How can a small helical protein cover a surface where hydrophobic side chains lie among charged and polar ones? It has to shield the former from water while leaving the latter either solvated or paired. That is the problem posed by this site on a bacterial addiction module toxin of the HicA family.

Target sequence, possibly one domain of the protein: MKMISGKALCKILERNGWKLKRITGSHHIYTKEGVDAILCVPVYSNRDLPKGTLKSIMKDAELTEKDLEQ

Starting minibinder, 82 residues: NILKKVKKAKKLALKKDYSKALEILDKLAKNSDDDIPDLFHLAMKYYSRGQYGKKSDFYYRKAEKAILKVVAALAKKNGLNY

Predicted starting complex, target first:
């Protein structure tokens, strides 16, 4: 699985219709109209996300590994 | 002073002040090379769901449990027995 930073994931989420709701400390909070899920993306400069965190956010956002390539 | 901060975060979480507890823990977890950032992420995720989503009471209870796990992990890493 390709690893990415929280910063990169935020850009991918925005292209997939997620909107930034708030930044709380290190975490960027995303919502999407008509979707109950709340996404919480840690942004630590350009560091790659921990693997478990990336998988959790992808599951909640219904993203595949193919979506990360863009 | 990590010891003071960890004790303070635990006290705040037990008093239901999750916002301030998470603020302290964020600073302590952010540069760790272990599983503490993943534990902190779960705490923040549940807290955010309690704030902006449905089933706030349910998610705040999950957030409290996750915060206490972060506290325990930080205490153990720094030689404290919590």
């Amino acid at each position: 699985m390709k690893m990415i930073s929280g910063k990169a994931l935020c850009k991918i989420l925005e292209r997939n219709g997620w909107k930034l709701k708030r930044i709380t400390g290190s975490h960027h909070i995303y919502t999407k109209e008509g979707v109950d899920a709340i996404l919480c993306v840690p942004v630590y400069s350009n560091r790659d996300l921990p693997k478990g965190t990336l998988k959790s956010i992808m599951k909640d956002a219904e993203l595949t590994e193919k979506d990360l390539e863009q | 002073n990590i010891l003071k901060k960890v004790k303070k975060a635990k006290k705040l979480a037990l008093k239901k002040d999750y916002s301030k507890a998470l603020e302290i823990l964020d600073k302590l977890a952010k540069n760790s090379d272990d599983d503490i950032p993943d534990l902190f992420h779960l705490a923040m995720k549940y807290y955010s769901r309690g704030q902006y989503g449905k089933k706030s009471d349910f998610y705040y209870r999950k957030a409290e449990k996750a915060i206490l796990k972060v506290v325990a992990a930080l205490a153990k890493k720094n030689g404290l027995n919590y």

The target presents H27, I29, C40 and P42 on strands, flanked by the basic K21 and R22. A helix supplies T53, S56, I57 and D60, while loops carry S26, I38, Y44, R47 and P50. The binder meets this surface mainly with helix 3, assisted by helix 2.

All structures and binding changes here come from computational prediction, with nothing measured in a laboratory. Each candidate is made from the parent sequence, meaning the best design so far.

## Candidate 1

What happens when D38->A/S48->D moves a negative charge along helix 3?

Result: The calculation strongly disfavors the pair, and the parent sequence stays. Binder D38 normally rests against target P50 and hydrogen-bonds to T53, a bond that alanine's side chain cannot make. S48 grazes target I29, I38 and C40, probably poor company for a carboxylate. The candidate cannot be placed reliably on the target, and either mutation could be responsible.

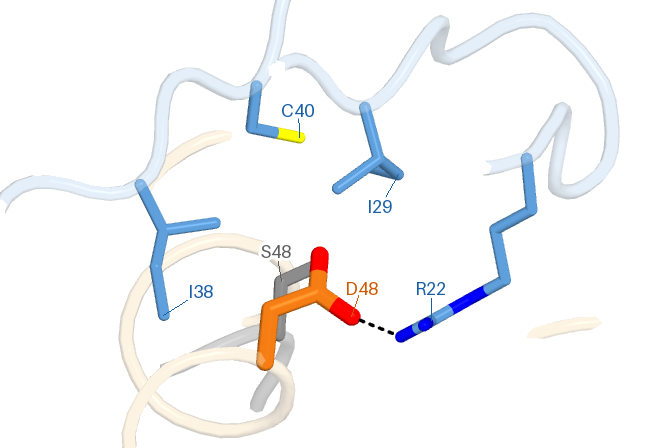
S48->D is shown with the old side chain in gray, the new one in orange, and target R22, I29, I38 and C40 in blue. Each close-up shows one of several predicted models, with close polar atoms joined by dashes; the text follows the consensus of the predictions, so the two can differ.

## Candidate 2

Does the loop mutation S32->N make a difference?

Result: It is essentially neutral and is not kept. Serine only brushes target R47, and asparagine finds no lasting partner, so little is lost or gained.

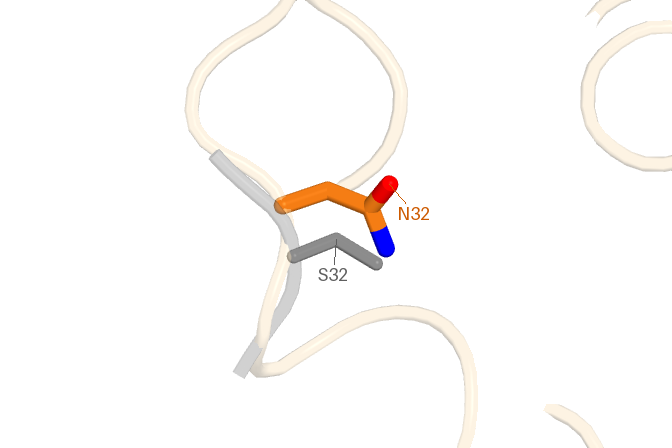
S32->N is shown with no target residue near enough to draw.

## Candidate 3

How does Y52->D/A75->K, in helices 3 and 4, fare?

Result: The calculation has no clear preference, so the parent sequence stands. Binder Y52 lies against target K21 and I29 and hydrogen-bonds to R22. Aspartate instead forms salt bridges with K21 and R22 and touches I38, while binder Q51 gains a hydrogen bond to target R22. Charge pairing may compensate for the lost ring. Position 75 has no steady contact in either form.

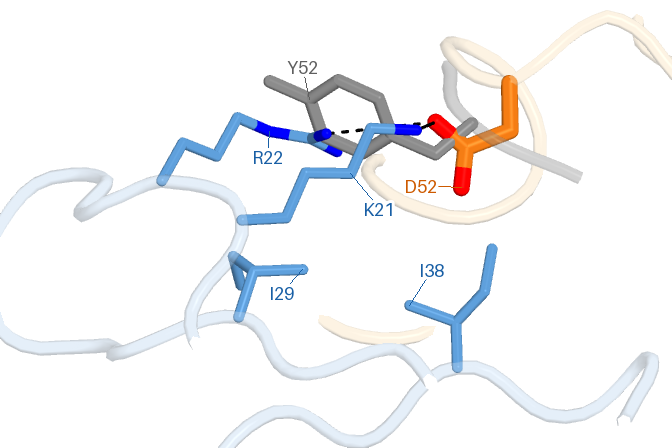
Y52->D appears beside target K21, R22, I29 and I38.

## Candidate 4

What follows from N31->Y/H41->V/M44->N?

Result: This set is strongly disfavored and is dropped. At the center of helix 3, H41 hydrogen-bonds to target H27 and the C40 backbone and packs against C40, T53 and I57. Binder M44 covers target T24, H27 and C40, whereas N31 merely skims target R47. No dependable complex emerges, but shortening both central side chains plausibly leaves the interface poorly filled.

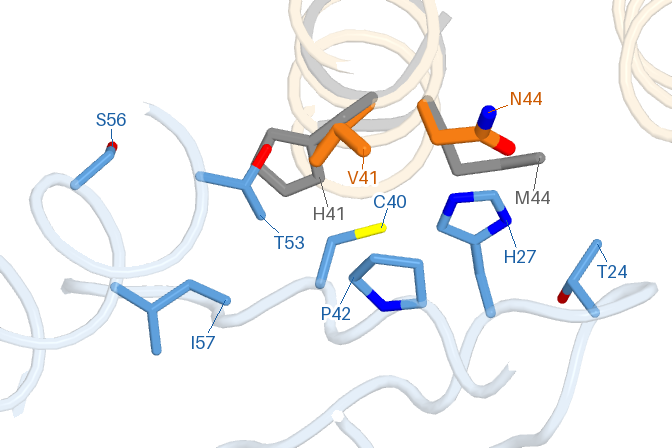
H41->V/M44->N is drawn among target T24, H27, C40, T53 and I57.

## Candidate 5

How does the calculation judge D33->T/H41->M/K54->Y?

Result: It strongly disfavors them, leaving the parent sequence in place. Methionine removes the ring at binder position 41, and tyrosine cannot reproduce the salt bridge from loop residue K54 to target D36. D33 has no stable contact to lose. The new binding geometry is uncertain, so positions 41 and 54 both remain suspects.

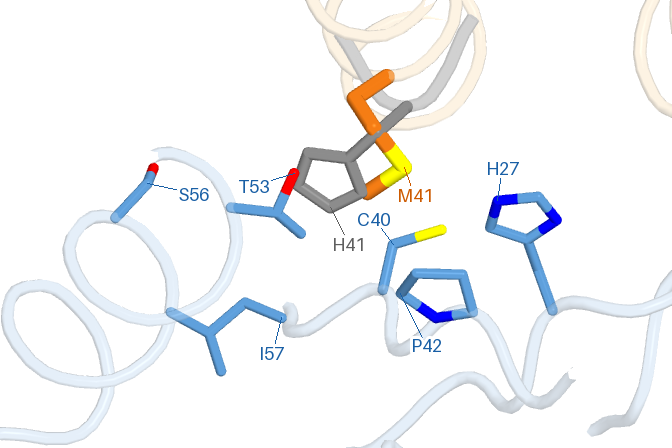
H41->M is shown with target H27, C40, P42, T53, S56 and I57.

## Candidate 6

What does exchanging rings through F40->H do in helix 3?

Result: Predicted binding hardly moves, and the mutation is set aside. Phenylalanine leans on target H27, while histidine only grazes H27 and Y44. That packing therefore seems to contribute little.

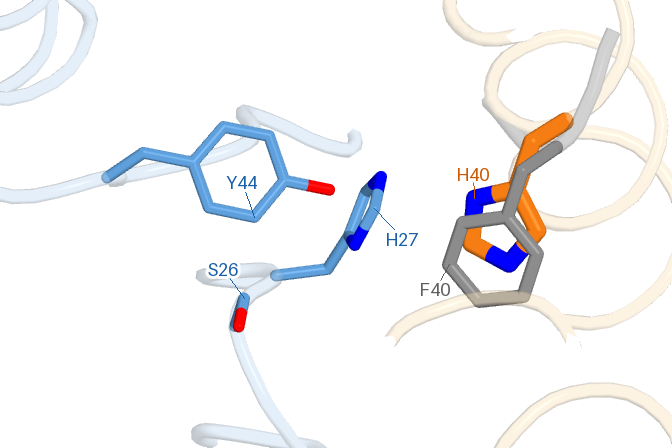
F40->H appears near target S26, H27 and Y44.

## Candidate 7

What comes of enlarging a helix 2 side chain with N31->W?

Result: The mutation is neither favored nor disfavored, so N31 stays. Tryptophan turns a glancing touch on target R47 into packing. Aromatic rings often pair well with arginine, but this added contact brings no evident benefit.

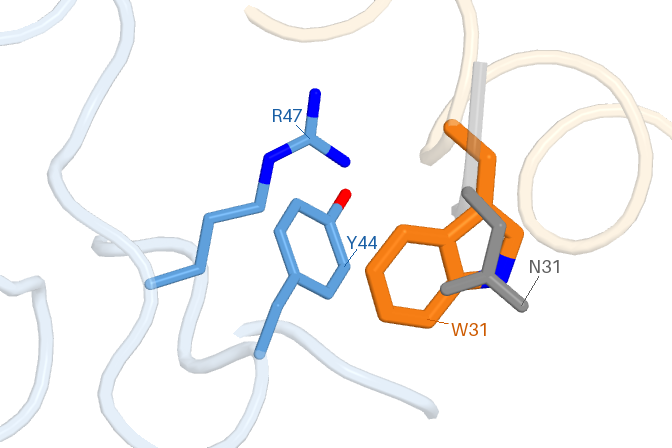
N31->W is drawn with target Y44 and R47.

## Candidate 8

How does the design respond to D26->Q/N31->Q/K45->A?

Result: The calculation disfavors it, and none of the mutations is kept. In helix 2, D26 hydrogen-bonds to the side chain and backbone of target S26. In helix 3, K45 hydrogen-bonds to target S56 and pairs with D60, which alanine cannot do. Disturbing these links seems a likelier cause than altering the peripheral N31, although the candidate has no trustworthy placement to inspect.

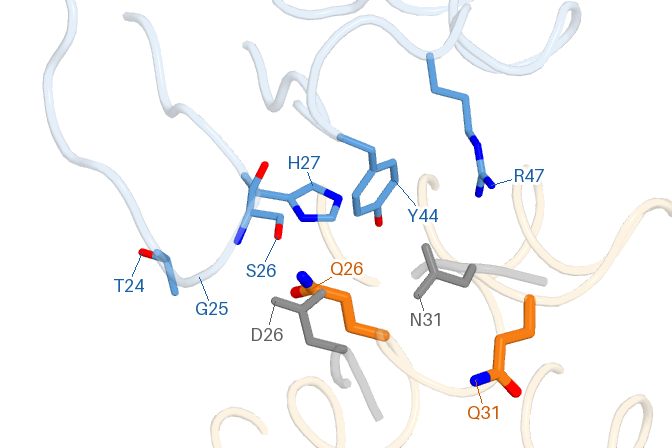
D26->Q/N31->Q is shown near target S26, H27, Y44 and R47.

## Candidate 9

What is the effect of K30->S/D38->G/R49->P?

Result: The trio is disfavored and discarded. Serine preserves the contacts of binder K30 with target Y44 and R47. Glycine, however, gives up target P50 and T53, and proline loses the salt bridge to target D60 while still touching I38. Both residues also tend to destabilize helices, which may add to the cost in helix 3.

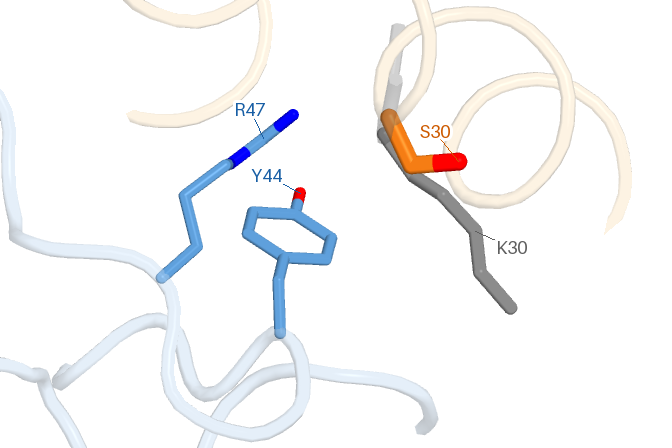
K30->S appears alongside target Y44 and R47.

## Candidate 10

What happens with P37->L, early in helix 3?

Result: The calculation strongly favors it, and this becomes the parent sequence. Proline scarcely reaches target P50, whereas leucine nestles against Y44, R47 and P50. Its neighbors engage too: binder S32 gains a backbone hydrogen bond to target R47, and binder D34 forms a salt bridge with R47 and packs against P50. Leucine probably fills unused space against this target loop and helps position the polar groups around it.

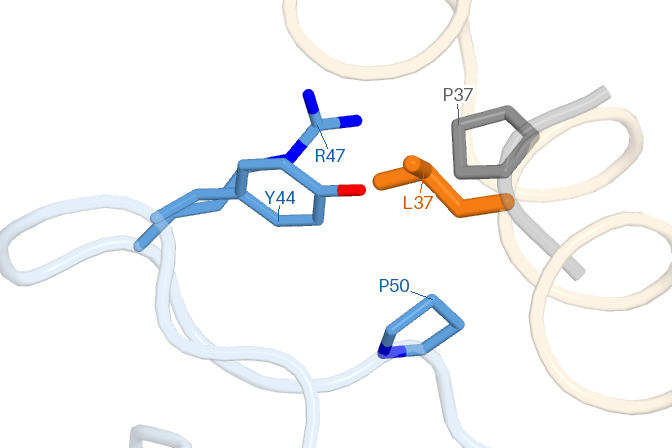
P37->L is shown with target Y44, R47 and P50.

## Candidate 11

How do the adjacent mutations F40->T/H41->F fare?

Result: They are favored, and both enter the parent sequence. Binder F41 gives up histidine's hydrogen bond to the target C40 backbone, but adds P42 and S56 to its packing against T53 and I57. T40 only skims target H27 and Y44. A larger, less polar ring at 41 is the likely explanation, though neither mutation is tested alone.

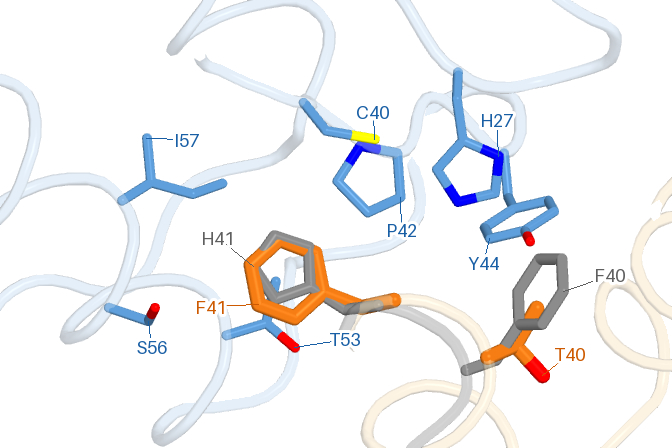
F40->T/H41->F is drawn among target H27, P42, Y44, T53, S56 and I57.

## Candidate 12

What do A29->G/S32->A/K45->R do together?

Result: The combination is disfavored and goes no further. Binder positions 29 and 32 keep their contacts. Arginine retains the salt bridge to target D60 but loses lysine's hydrogen bond to S56, and binder K30 loses its backbone hydrogen bond to target R47. Either loss could matter, as could glycine loosening helix 2.

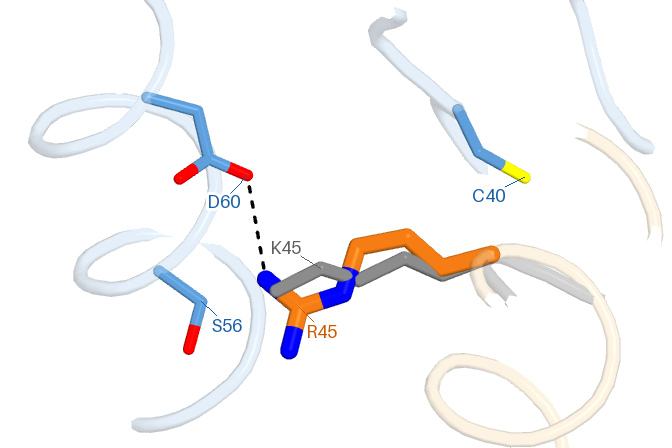
K45->R appears beside target C40, S56 and D60.

## Candidate 13

Does reversing a charge in helix 3 with D34->K matter?

Result: It is strongly disfavored, so D34 stays. Lysine still touches target P50, but the salt bridge to R47 disappears. Binder L37 also loses its packing with R47, and S48 loses target I29. Placing a positive charge beside arginine probably repels it and unsettles the wider interface.

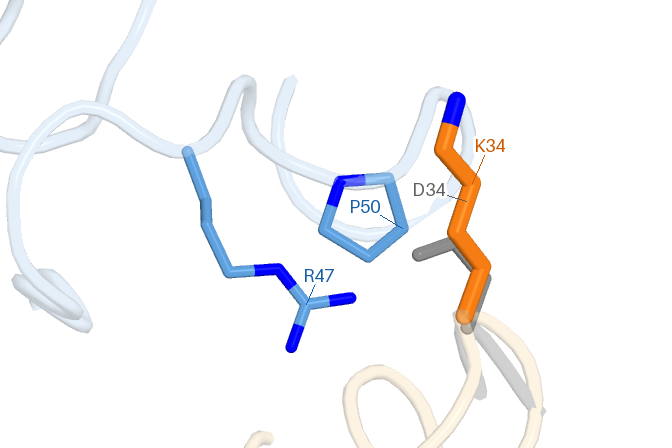
D34->K is shown with target R47 and P50.

## Candidate 14

How does D33->E/M44->L/Y52->M compare with the parent sequence?

Result: The calculation disfavors it, and it is not adopted. Binder M44 spans target T24, H27 and C40, while the branched leucine reaches only H27. Methionine at 52 exchanges target K21, R22 and I29 for I38, and binder S48 also loses I29. Position 33 remains marginal. Thinner coverage of the target's strands may explain the decline.

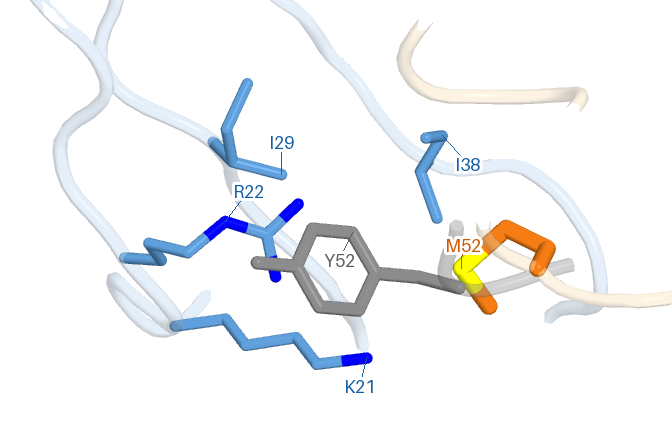
Y52->M is drawn near target K21, R22, I29 and I38.

## Candidate 15

What becomes of the design with T40->S/M44->N/K45->P in helix 3?

Result: It is strongly disfavored, and the parent sequence holds. The model finds no convincing arrangement for the complex. Binder T40 has little contact to lose, but asparagine is probably too short and polar to replace M44. Proline removes the links from K45 to target S56 and D60 and may bend the helix.

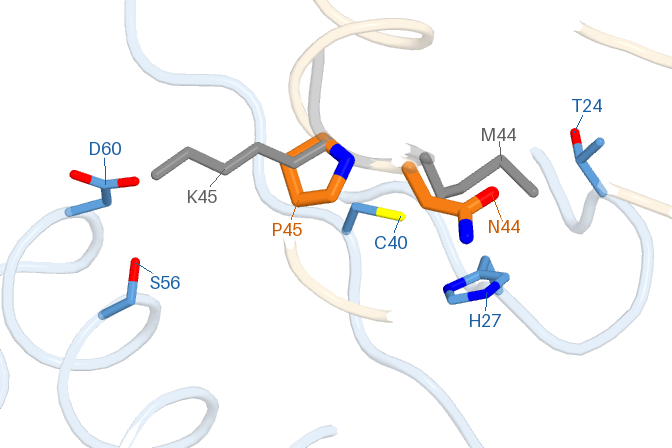
M44->N/K45->P appears with target T24, H27, C40, S56 and D60.

## Candidate 16

What does removing a hydroxyl through Y52->F change?

Result: The calculation is indifferent, and the parent sequence is retained. Phenylalanine still lies against target K21 and I29, and packs against R22 in place of hydrogen-bonding to it. Binder K30 loses its backbone bond to target R47. Neither hydrogen bond appears essential here.

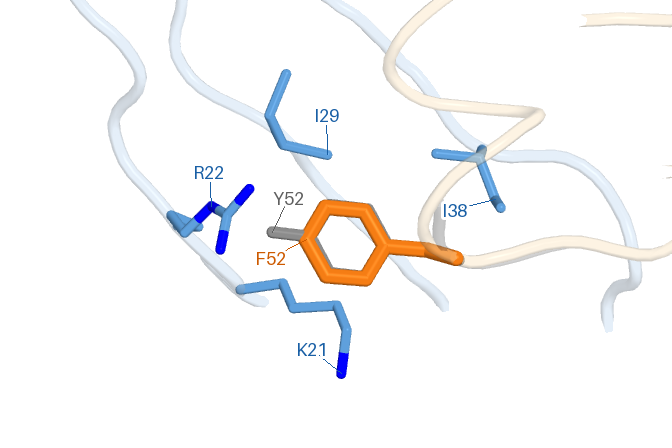
Y52->F is shown beside target K21, R22, I29 and I38.

## Candidate 17

How does helix 3 take T40->F/M44->H/S48->I?

Result: These mutations are strongly disfavored and are left behind. Histidine may fit target T24, H27 and C40 less readily than flexible methionine, and isoleucine may crowd the spot where binder S48 meets target I29. With three changes and no reliable docked structure, both explanations are tentative.

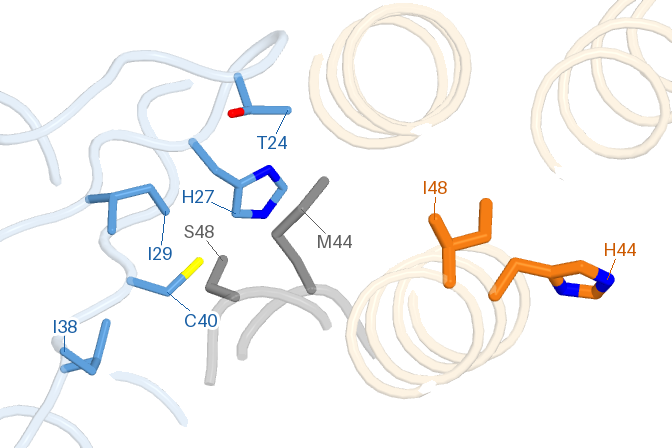
M44->H/S48->I is laid onto the parent sequence's pose, with target T24, H27, I29, I38 and C40.

## Candidate 18

Where does A29->D/S48->T/Y52->R leave the design?

Result: It is disfavored, and nothing carries forward. Binder position 29 loses its faint touch on target Y44 and R47. Threonine at 48 shifts from target I29 to I38 and C40. Arginine at 52 leaves target K21, R22 and I29 for I38 and the D36 backbone, perhaps repelled by the basic pair. Binder K30 and M44 also lose packing with target Y44 and C40, respectively, so the cost may be spread out.

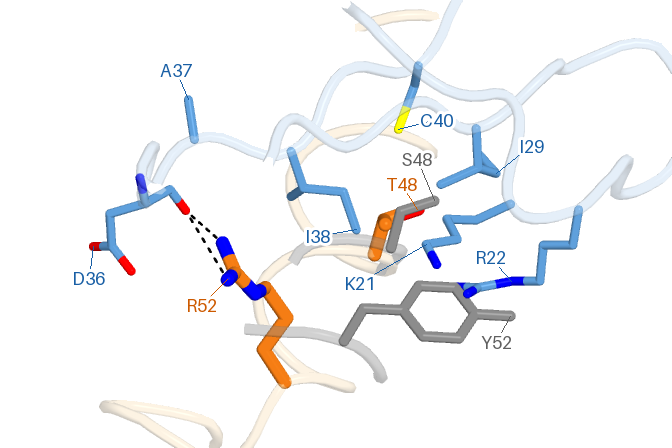
S48->T/Y52->R is drawn among target K21, R22, I29, D36, I38 and C40.

## Candidate 19

What is the effect of F41->Y/S48->A/Y52->F?

Result: The calculation favors the set, making it the parent sequence. Binder Y41 keeps phenylalanine's packing, adds target C40 and hydrogen-bonds to S56. A48 stays against target I29, and F52 covers K21, R22 and I29. Binder K45 now touches target C40, and R49 hydrogen-bonds to the target I38 backbone. Since Y52->F alone is neutral, the gain plausibly comes from the new hydroxyl at 41, the small helix-forming alanine at 48, or both.

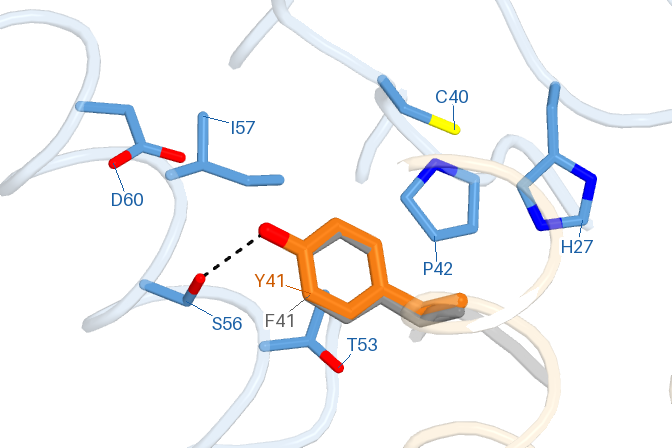
F41->Y appears with target C40, P42, T53, S56 and I57.

## What the predictions favor

Candidate 19 is the best design overall, strongly favored over the start and with a confidently predicted interface. It carries P37->L/F40->T/H41->Y/S48->A/Y52->F.

Final sequence: NILKKVKKAKKLALKKDYSKALEILDKLAKNSDDDILDLTYLAMKYYARGQFGKKSDFYYRKAEKAILKVVAALAKKNGLNY

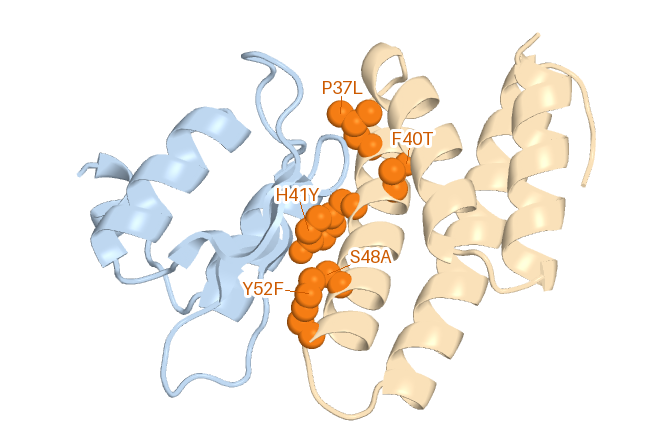
The final complex shows the target in pale blue and the binder in pale orange, with side chains that differ from the start as orange spheres.

The predictions favor a binder whose helix 3 lays hydrophobic side chains along the site. Leucine at 37, against target Y44, R47 and P50, is the clearest single gain. The favored designs place phenylalanine or tyrosine at 41, between target P42 and the helix bearing T53, S56 and I57. They keep flexible methionine at 44 and a small residue at 48. Binder position 40 is more forgiving, and 52 accepts tyrosine, phenylalanine or, apparently, aspartate facing target K21 and R22.

Around this core, the predictions favor matched polar groups, most clearly an acid at binder position 34 opposite target R47. The best design also pairs binder D26 with target S26, binder D38 with target T53, binder K45 and R49 with target D60, and binder K54 with target D36, although none of these is tested alone.

The calculation argues most directly against a positive charge at binder position 34. Combined mutations also suggest avoiding polar replacements at 44, bulky or charged residues at 48, and glycine or proline within the contacting helices.